Side-chain replacements in a nanobody against a NIPSNAP domain-containing protein

The target was a NIPSNAP domain-containing protein from Gammaproteobacteria.

Target sequence: MATYHLRRYFLASDDATIAYLDIWHAHVASLAALNIATEGFFTVAERPREIVALLRFAEGANPEQAICDYMASPGFTQDMVGFDMTQIKHVEVQTLSPSVGSPLT

Starting nanobody, numbered sequentially along the chain: QLQLVETGGGLVKPGGSLRLSCVVSGFTGPVFTMAWVRQAPGKELEWVSSIFPSLGQIYYEDSVKGRFTISTDNAKNTLYLQMSSLKPEDTAVYYCARGLYFGLDLDYWGQGTQVTVSS

A model of the two together, with the target as the first chain:
Amino acid sequence: MATYHLRRYFLASDDATIAYLDIWHAHVASLAALNIATEGFFTVAERPREIVALLRFAEGANPEQAICDYMASPGFTQDMVGFDMTQIKHVEVQTLSPSVGSPLT
Amino acid sequence: QLQLVETGGGLVKPGGSLRLSCVVSGFTGPVFTMAWVRQAPGKELEWVSSIFPSLGQIYYEDSVKGRFTISTDNAKNTLYLQMSSLKPEDTAVYYCARGLYFGLDLDYWGQGTQVTVSS
Repeated sequence: MATYHLRRYFLASDDATIAYLDIWHAHVASLAALNIATEGFFTVAERPREIVALLRFAEGANPEQAICDYMASPGFTQDMVGFDMTQIKHVEVQTLSPSVGSPLT
Repeated sequence: QLQLVETGGGLVKPGGSLRLSCVVSGFTGPVFTMAWVRQAPGKELEWVSSIFPSLGQIYYEDSVKGRFTISTDNAKNTLYLQMSSLKPEDTAVYYCARGLYFGLDLDYWGQGTQVTVSS
């Protein structure tokens, strides 16, 4: 059974949200290079400066370590070129386990 | 156990300089961001500066730009804040803080070191 992250990103401006959402296209590939699958990334209608991502970690992986390794990786560094990191105000993370009968396993 | 220990605070005259240090001990994983945050008497916490080592990015709050310099010595697991042209308004407890995730979220904090700028 895989472990998942539900990640919520809260951006400081509309422009930063648009820019970071575009960066998520590149994140899909750079995460995959470290065996982290992106099940989806989303906007939130009632919170226009929030981006949501659902990530799937390889079975047996430590999600905290995998994210730390990813954020130290050249792929992540290249994805974030030119992006002002102070525009990401807050990140919330929930670790999820699939329930019996859930379509995601 | 992870510890962040700040040193280098003290009493200094306006226009003077101080160098704050933060030694990280007990750490066993990568650090995404390190920051200095300060709290003046009776005020809320105010972010001062952040460094994102893997991105090579450094940021400063507007009122300290050109006066403060953040840096790291990775071999010593030490974060520095070089403060110059100090003003009475810089009087505060200065905290070193660490984040494991990107953004400005900071999950480990030191005890703080007092900086007092007074004639």

All structures and effects on binding were computed rather than measured.

The first candidate changed binder Pro30 to Ile, Ser54 to Ala, Leu100 to Ser and Leu104 to Ser, and was favored by the calculation. In CDR3, Leu100 had only grazed the target and Leu104 had rested on target Thr86. In a shifted pose, Ser100 hydrogen-bonded to target His90 and the Val91 backbone, while Ser104 bonded to the target backbone at Thr86, Ile88 and Lys89. Small hydroxyl side chains plausibly suited this exposed stretch of main chain. In CDR2, Ala54 traded a hydrogen bond to the target Met71 backbone for packing against Phe76. In CDR1, position 30 left target Cys68, which binder Val31 and Phe32 took up. All four replacements entered the baseline, the best design so far, with their separate contributions unresolved.

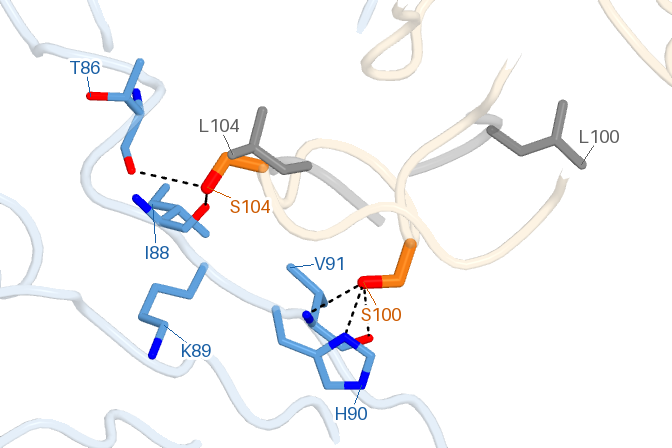
Leu100 to Ser and Leu104 to Ser, with old side chains gray, new ones orange, and target Thr86, Ile88, Lys89, His90 and Val91 blue. These views use one predicted model apiece and draw its polar contacts as dashes; the text counts only contacts that most of the models share.

The second candidate combined Leu55 to Phe, Tyr59 to Ala, Phe102 to Tyr and Asp107 to Ser. The predicted effect was strongly negative, and no reliable pose emerged. Binder Phe102 had lain among target Tyr9, Met71, Met85 and Ile88, where an added hydroxyl may have been costly to bury. Alanine also removed the Tyr59 side chain, which had met target Asp84 and Thr86.

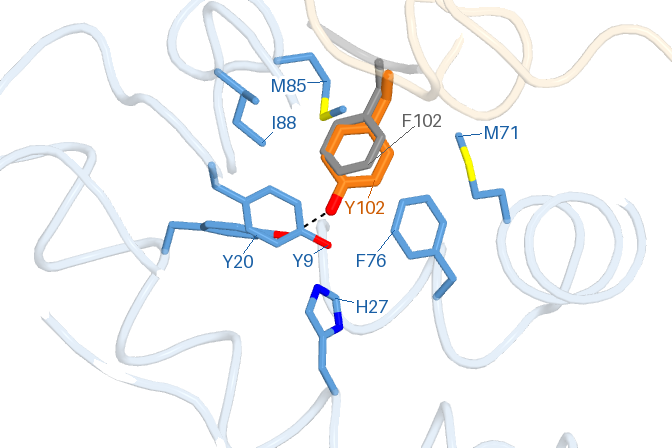
Phe102 to Tyr, with target Tyr9, Tyr20, Met71, Phe76, Met85 and Ile88.

Leu55 to Asn with Asp105 to Trp was superior by the score. Leu55, in CDR2, had leaned on target Thr77, Met80 and Met85. Asparagine still touched both methionines and added hydrogen bonds to the target backbone at Met80 and Phe83, which a hydrocarbon side chain cannot make. Trp105 kept the main-chain bond to target Lys89 and reached His90, while binder Tyr101 gained a bond to target Glu64. Both replacements were carried forward.

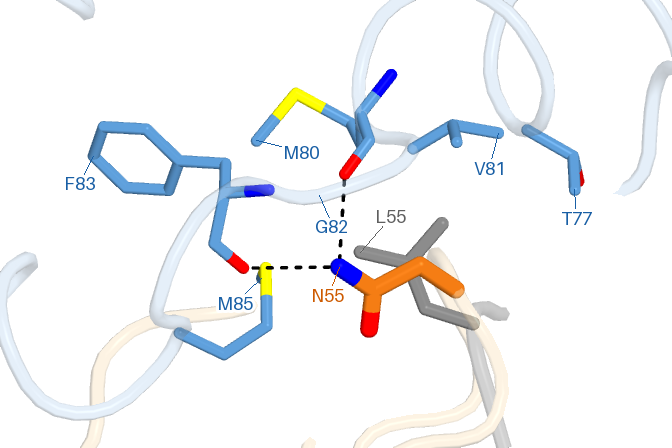
Leu55 to Asn, with target Thr77, Met80, Phe83 and Met85.

The calculation strongly disfavored the next candidate, Thr28 to Met, Ala54 to Tyr, Ser100 to Thr and Trp105 to Leu, which could not be placed with confidence. Binder Ala54 had fitted against target Phe76, Met80 and Met85, probably leaving little room for a ring. The extra methyl of Thr100 might also have disturbed the bonds to target His90 and Val91.

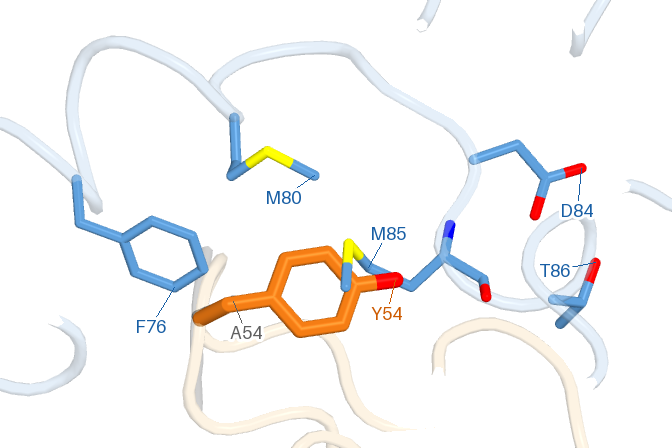
Ala54 to Tyr, laid onto the baseline pose, with target Phe76, Met80 and Met85.

Asn55 to Val with Trp105 to Asn was far inferior by the score. The nanobody adopted a different pose, with Val55 only brushing target Thr86 and Asn105 lying against target Val93. The backbone hydrogen bonds formerly made at both positions were gone, suggesting that they had helped to fix the orientation.

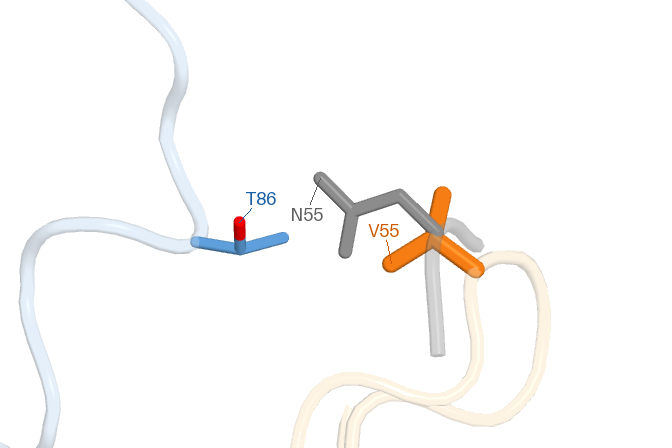
Asn55 to Val beside target Thr86, with the old binder laid onto the new pose.

For Phe52 to Tyr, Tyr59 to His and Trp105 to Asp, the predicted effect was positive. The contacts did not explain the gain. In CDR2, Tyr52 still covered target Met85 and Thr86, and His59 still met Thr86. The restored Asp105 gave up target His90 but kept its main-chain bond to Lys89, whose positive charge may have suited an acidic neighbor. This candidate became the baseline.

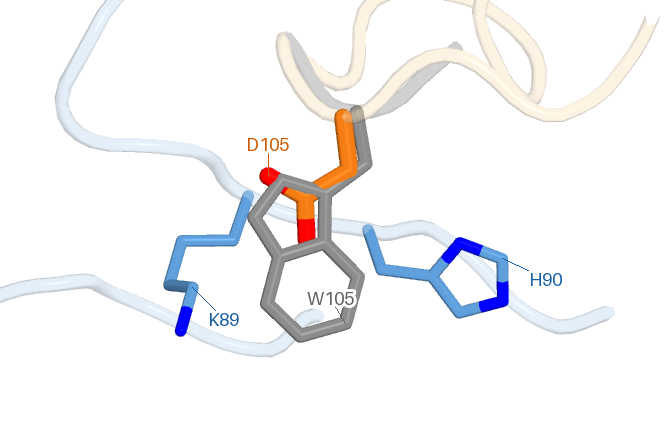
Trp105 to Asp, with target Lys89 and His90.

The seventh candidate, Tyr52 to Phe, Asn55 to Ser and Asp107 to Glu, was heavily disfavored by the calculation. Binder positions 52 and 107 kept their partners, but Ser55 retained only its contact with target Met85. Serine was presumably too short to bond to the target backbone at Met80 and Phe83. Binder Val31 also lost touch with target Ala72.

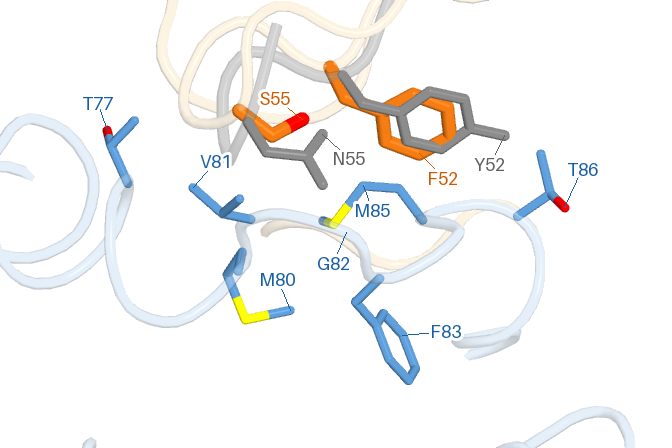
Asn55 to Ser and Tyr52 to Phe, with target Met80, Phe83, Met85 and Thr86.

Tyr52 to Phe, Asn55 to Val, Asp105 to Asn and Asp107 to Glu together were inferior by the score. Val55 preserved packing against target Met80 and Met85 but made no hydrogen bonds there, and binder Ser100 lost its bond to target His90. The retained packing, or a new bond from Asn105 to the target Lys89 backbone, may explain why the loss was smaller than in the preceding candidate.

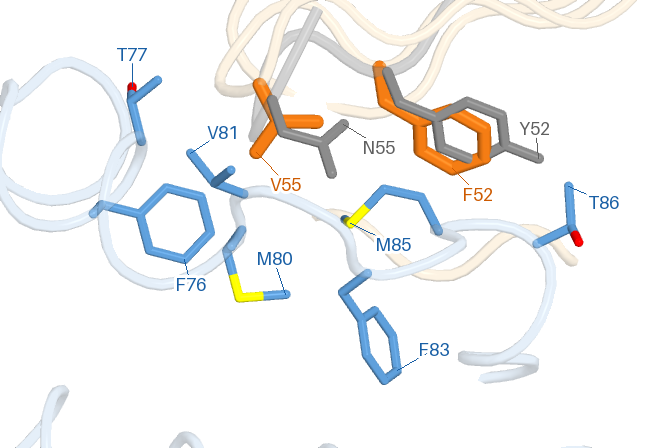
Asn55 to Val and Tyr52 to Phe, with target Phe76, Met80, Phe83, Met85 and Thr86.

Changing Tyr52 to His, Ser100 to Pro and Asp105 to Ser had a large negative predicted effect and left the pose uncertain. Binder Ser100 had bonded to target His90 and Val91. Proline lacks both a hydroxyl and a backbone NH and restricts loop geometry, making it a likely contributor.

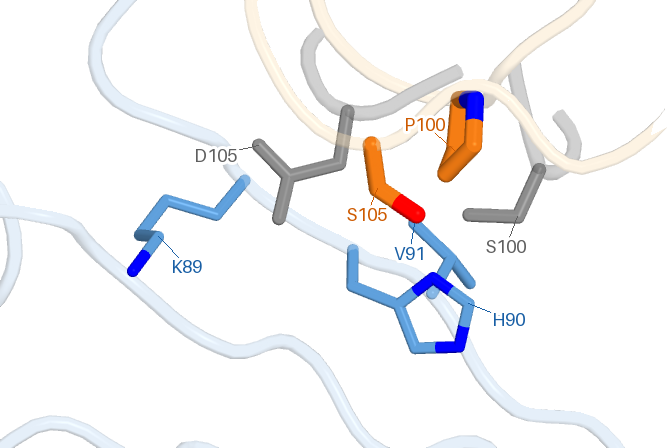
Asp105 to Ser and Ser100 to Pro, laid onto the baseline pose, with target Lys89, His90 and Val91.

Asn55 to Gly with Asp107 to Glu was much inferior by the score. Glu107, in CDR3, still bonded to target His90, whereas Gly55 lost the hydrogen bonds of asparagine and scarcely reached target Phe76 and Met85. This pointed to the missing amide, although a cost from the longer glutamate could not be excluded.

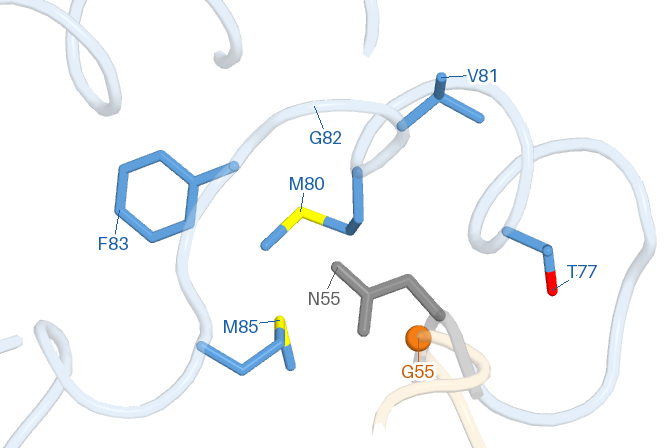
Asn55 to Gly, with target Thr77, Met80, Phe83 and Met85.

The eleventh candidate carried Thr28 to Gln, Phe32 to Pro, Phe102 to Asp and Ser104 to Ala. It was strongly disfavored by the calculation and gave no dependable structure. In the baseline, Phe102 was surrounded by target Tyr9, Tyr20, Met71, Phe76, Met85 and Ile88, a largely nonpolar pocket likely to reject a carboxylate. The candidate also gave up the Phe32 ring, which had lain on target Cys68 and Met71, and the Ser104 hydroxyl.

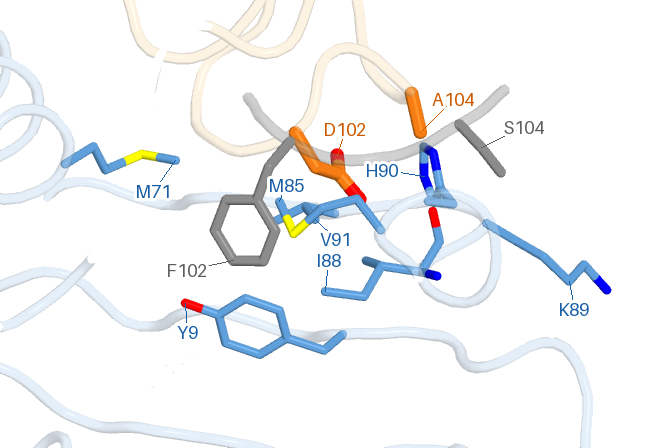
Phe102 to Asp and Ser104 to Ala, with target Tyr9, Met71, Met85, Ile88 and Lys89.

With Gln57 to Asp and Phe102 to Asn, the predicted effect was sharply negative. Asn102 reached only target Met71 and Met85, losing the aromatic walls of the pocket and Ile88. In CDR2, Gln57 had bonded to the target backbone at Phe83 and Met85, which the shorter aspartate, lacking a side-chain donor, hardly touched. Either loss could have accounted for the result.

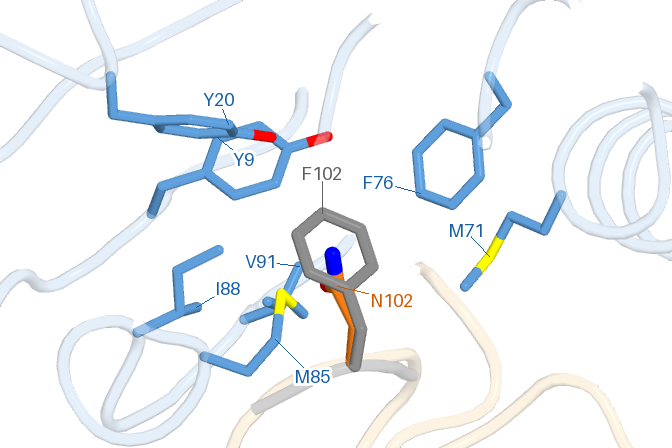
Phe102 to Asn, with target Tyr9, Tyr20, Met71, Phe76, Met85 and Ile88.

A candidate bearing Tyr52 to Glu, Asn55 to Arg, Gln57 to Tyr and Ser100 to Arg was far inferior by the score. Its pose was unresolved. Bulky residues had displaced smaller ones that bonded to the target backbone, and a charge had replaced the ring on target Met85, so crowding and poor solvation were both plausible.

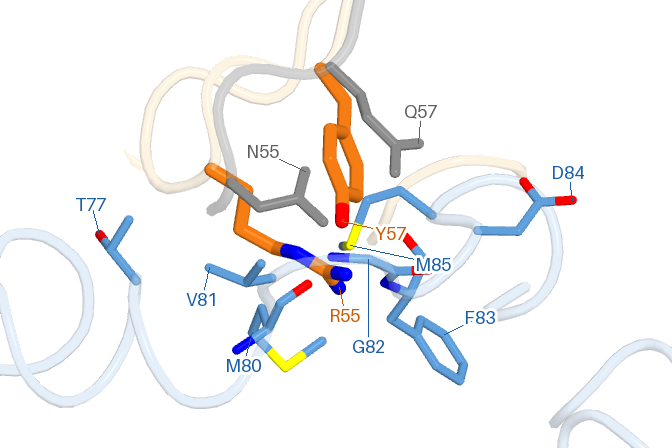
Asn55 to Arg and Gln57 to Tyr, laid onto the baseline pose, with target Met80, Phe83, Asp84 and Met85.

Tyr52 to Leu, Gln57 to Arg, His59 to Thr and Ser104 to Thr were together heavily disfavored by the calculation. No trustworthy pose resulted. Binder Ser104 had sat against the target backbone at Thr86, Ile88 and Lys89, where even an added methyl might interfere, but the three CDR2 replacements near target Met85 and Thr86 were equally possible causes.

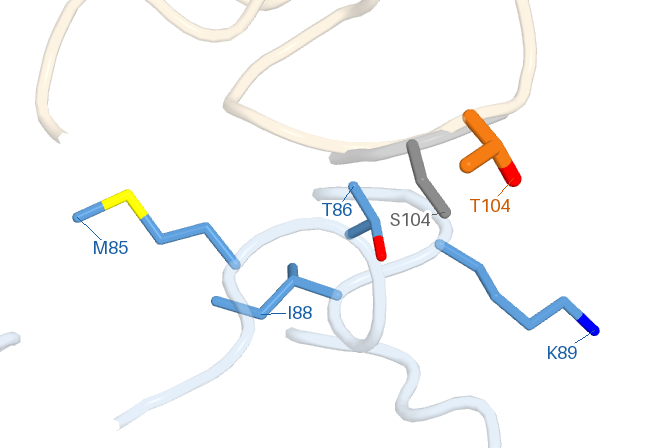
Ser104 to Thr, with target Met85, Thr86, Ile88 and Lys89.

Ala54 to Ser and Ser100 to Leu restored two starting residues, with a strongly negative predicted effect and no settled pose. Leucine could not supply the hydroxyl of Ser100, and serine added polarity beside target Phe76 and Met85. Both had been accommodated in the starting pose, so their cost probably depended on the intervening replacements.

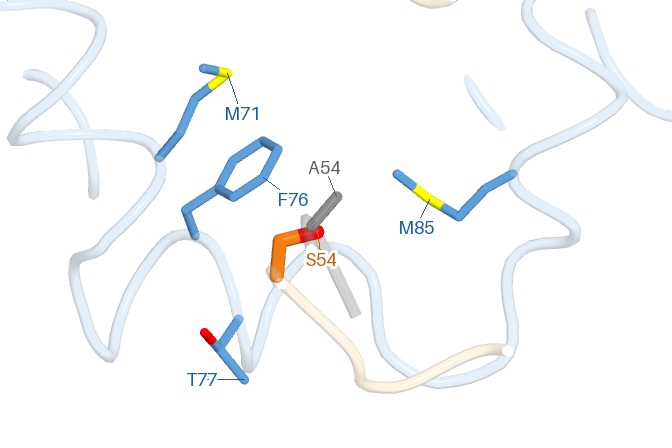
Ala54 to Ser, with target Met71, Phe76, Thr77 and Met85.

The sixteenth candidate, Asn55 to Thr, Ser104 to Lys and Asp105 to Gln, was greatly inferior by the score and could not be reliably positioned. Threonine lacked the amide that had reached the target backbone at Met80 and Phe83, and lysine was probably too long for the place of Ser104 beside target Ile88.

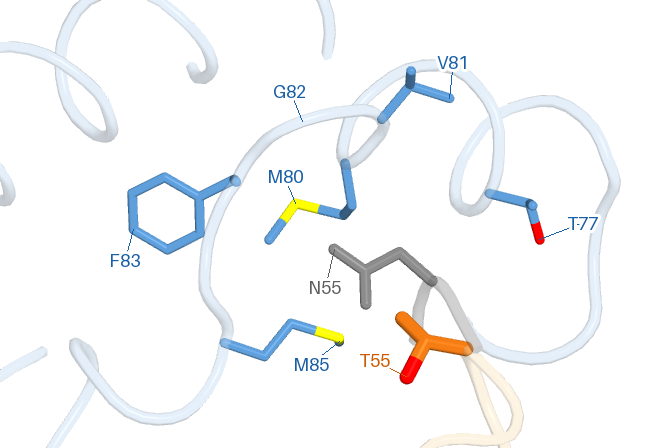
Asn55 to Thr, with target Thr77, Met80, Phe83 and Met85.

Phe27 to Tyr, Val31 to Ile, Tyr52 to Phe and Asn55 to Trp made a candidate that the calculation strongly disfavored. Its placement was uncertain. An indole was unlikely to reproduce the close fit of Asn55, and isoleucine may have crowded the site of Val31 against target Cys68, Met71 and Ala72.

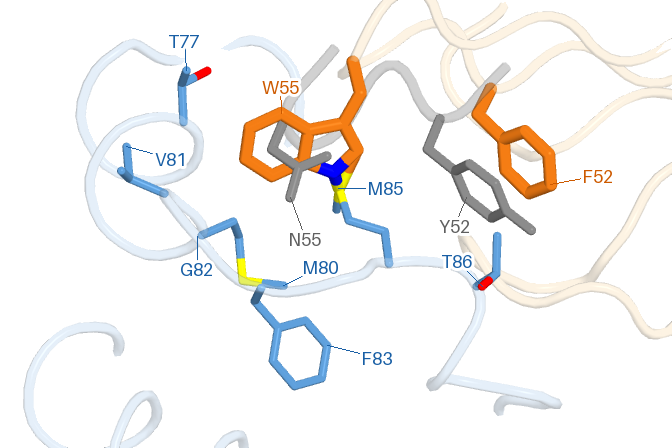
Asn55 to Trp and Tyr52 to Phe, with target Met80, Phe83, Met85 and Thr86.

The best design overall was the sixth candidate, which was far superior to the start by the score and had a confidently predicted interface. It retained Pro30 to Ile, Phe52 to Tyr, Ser54 to Ala, Leu55 to Asn, Tyr59 to His, Leu100 to Ser and Leu104 to Ser.

Final sequence: QLQLVETGGGLVKPGGSLRLSCVVSGFTGIVFTMAWVRQAPGKELEWVSSIYPANGQIHYEDSVKGRFTISTDNAKNTLYLQMSSLKPEDTAVYYCARGSYFGSDLDYWGQGTQVTVSS

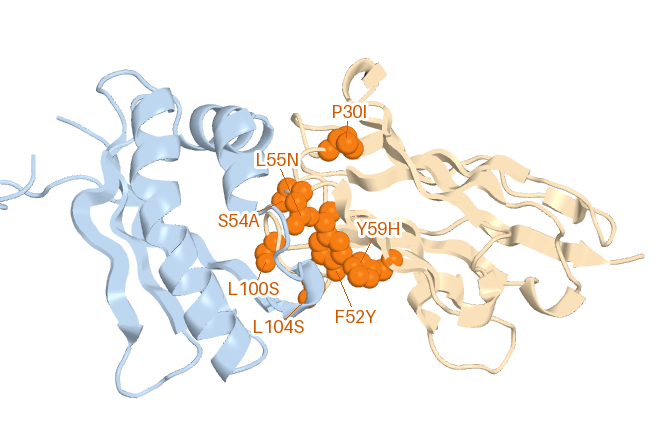
The final complex, with the target pale blue, the binder pale orange, and side chains that differ from the start as orange spheres.

The predictions favored a nonpolar anchor flanked by hydrogen bonds to the target backbone, although no replacement was tested alone and each preference remained an inference. The anchor was binder Phe102, in the target pocket of Tyr9, Tyr20, Met71, Phe76, Met85 and Ile88. Small serines at binder positions 100 and 104, together with the main chain at 105, engaged the target from Thr86 to Val91. The amides of binder Asn55 and Gln57 suited the target backbone from Met80 to Met85, supported by alanine at 54 and an aromatic ring at 52, while binder Val31 and Phe32 covered the target helix at Cys68 and Met71. The predictions disfavored candidates with added polarity or charge at 102, with other residues in place of the two serines, with bulk at 54, or without the amide at 55 or 57.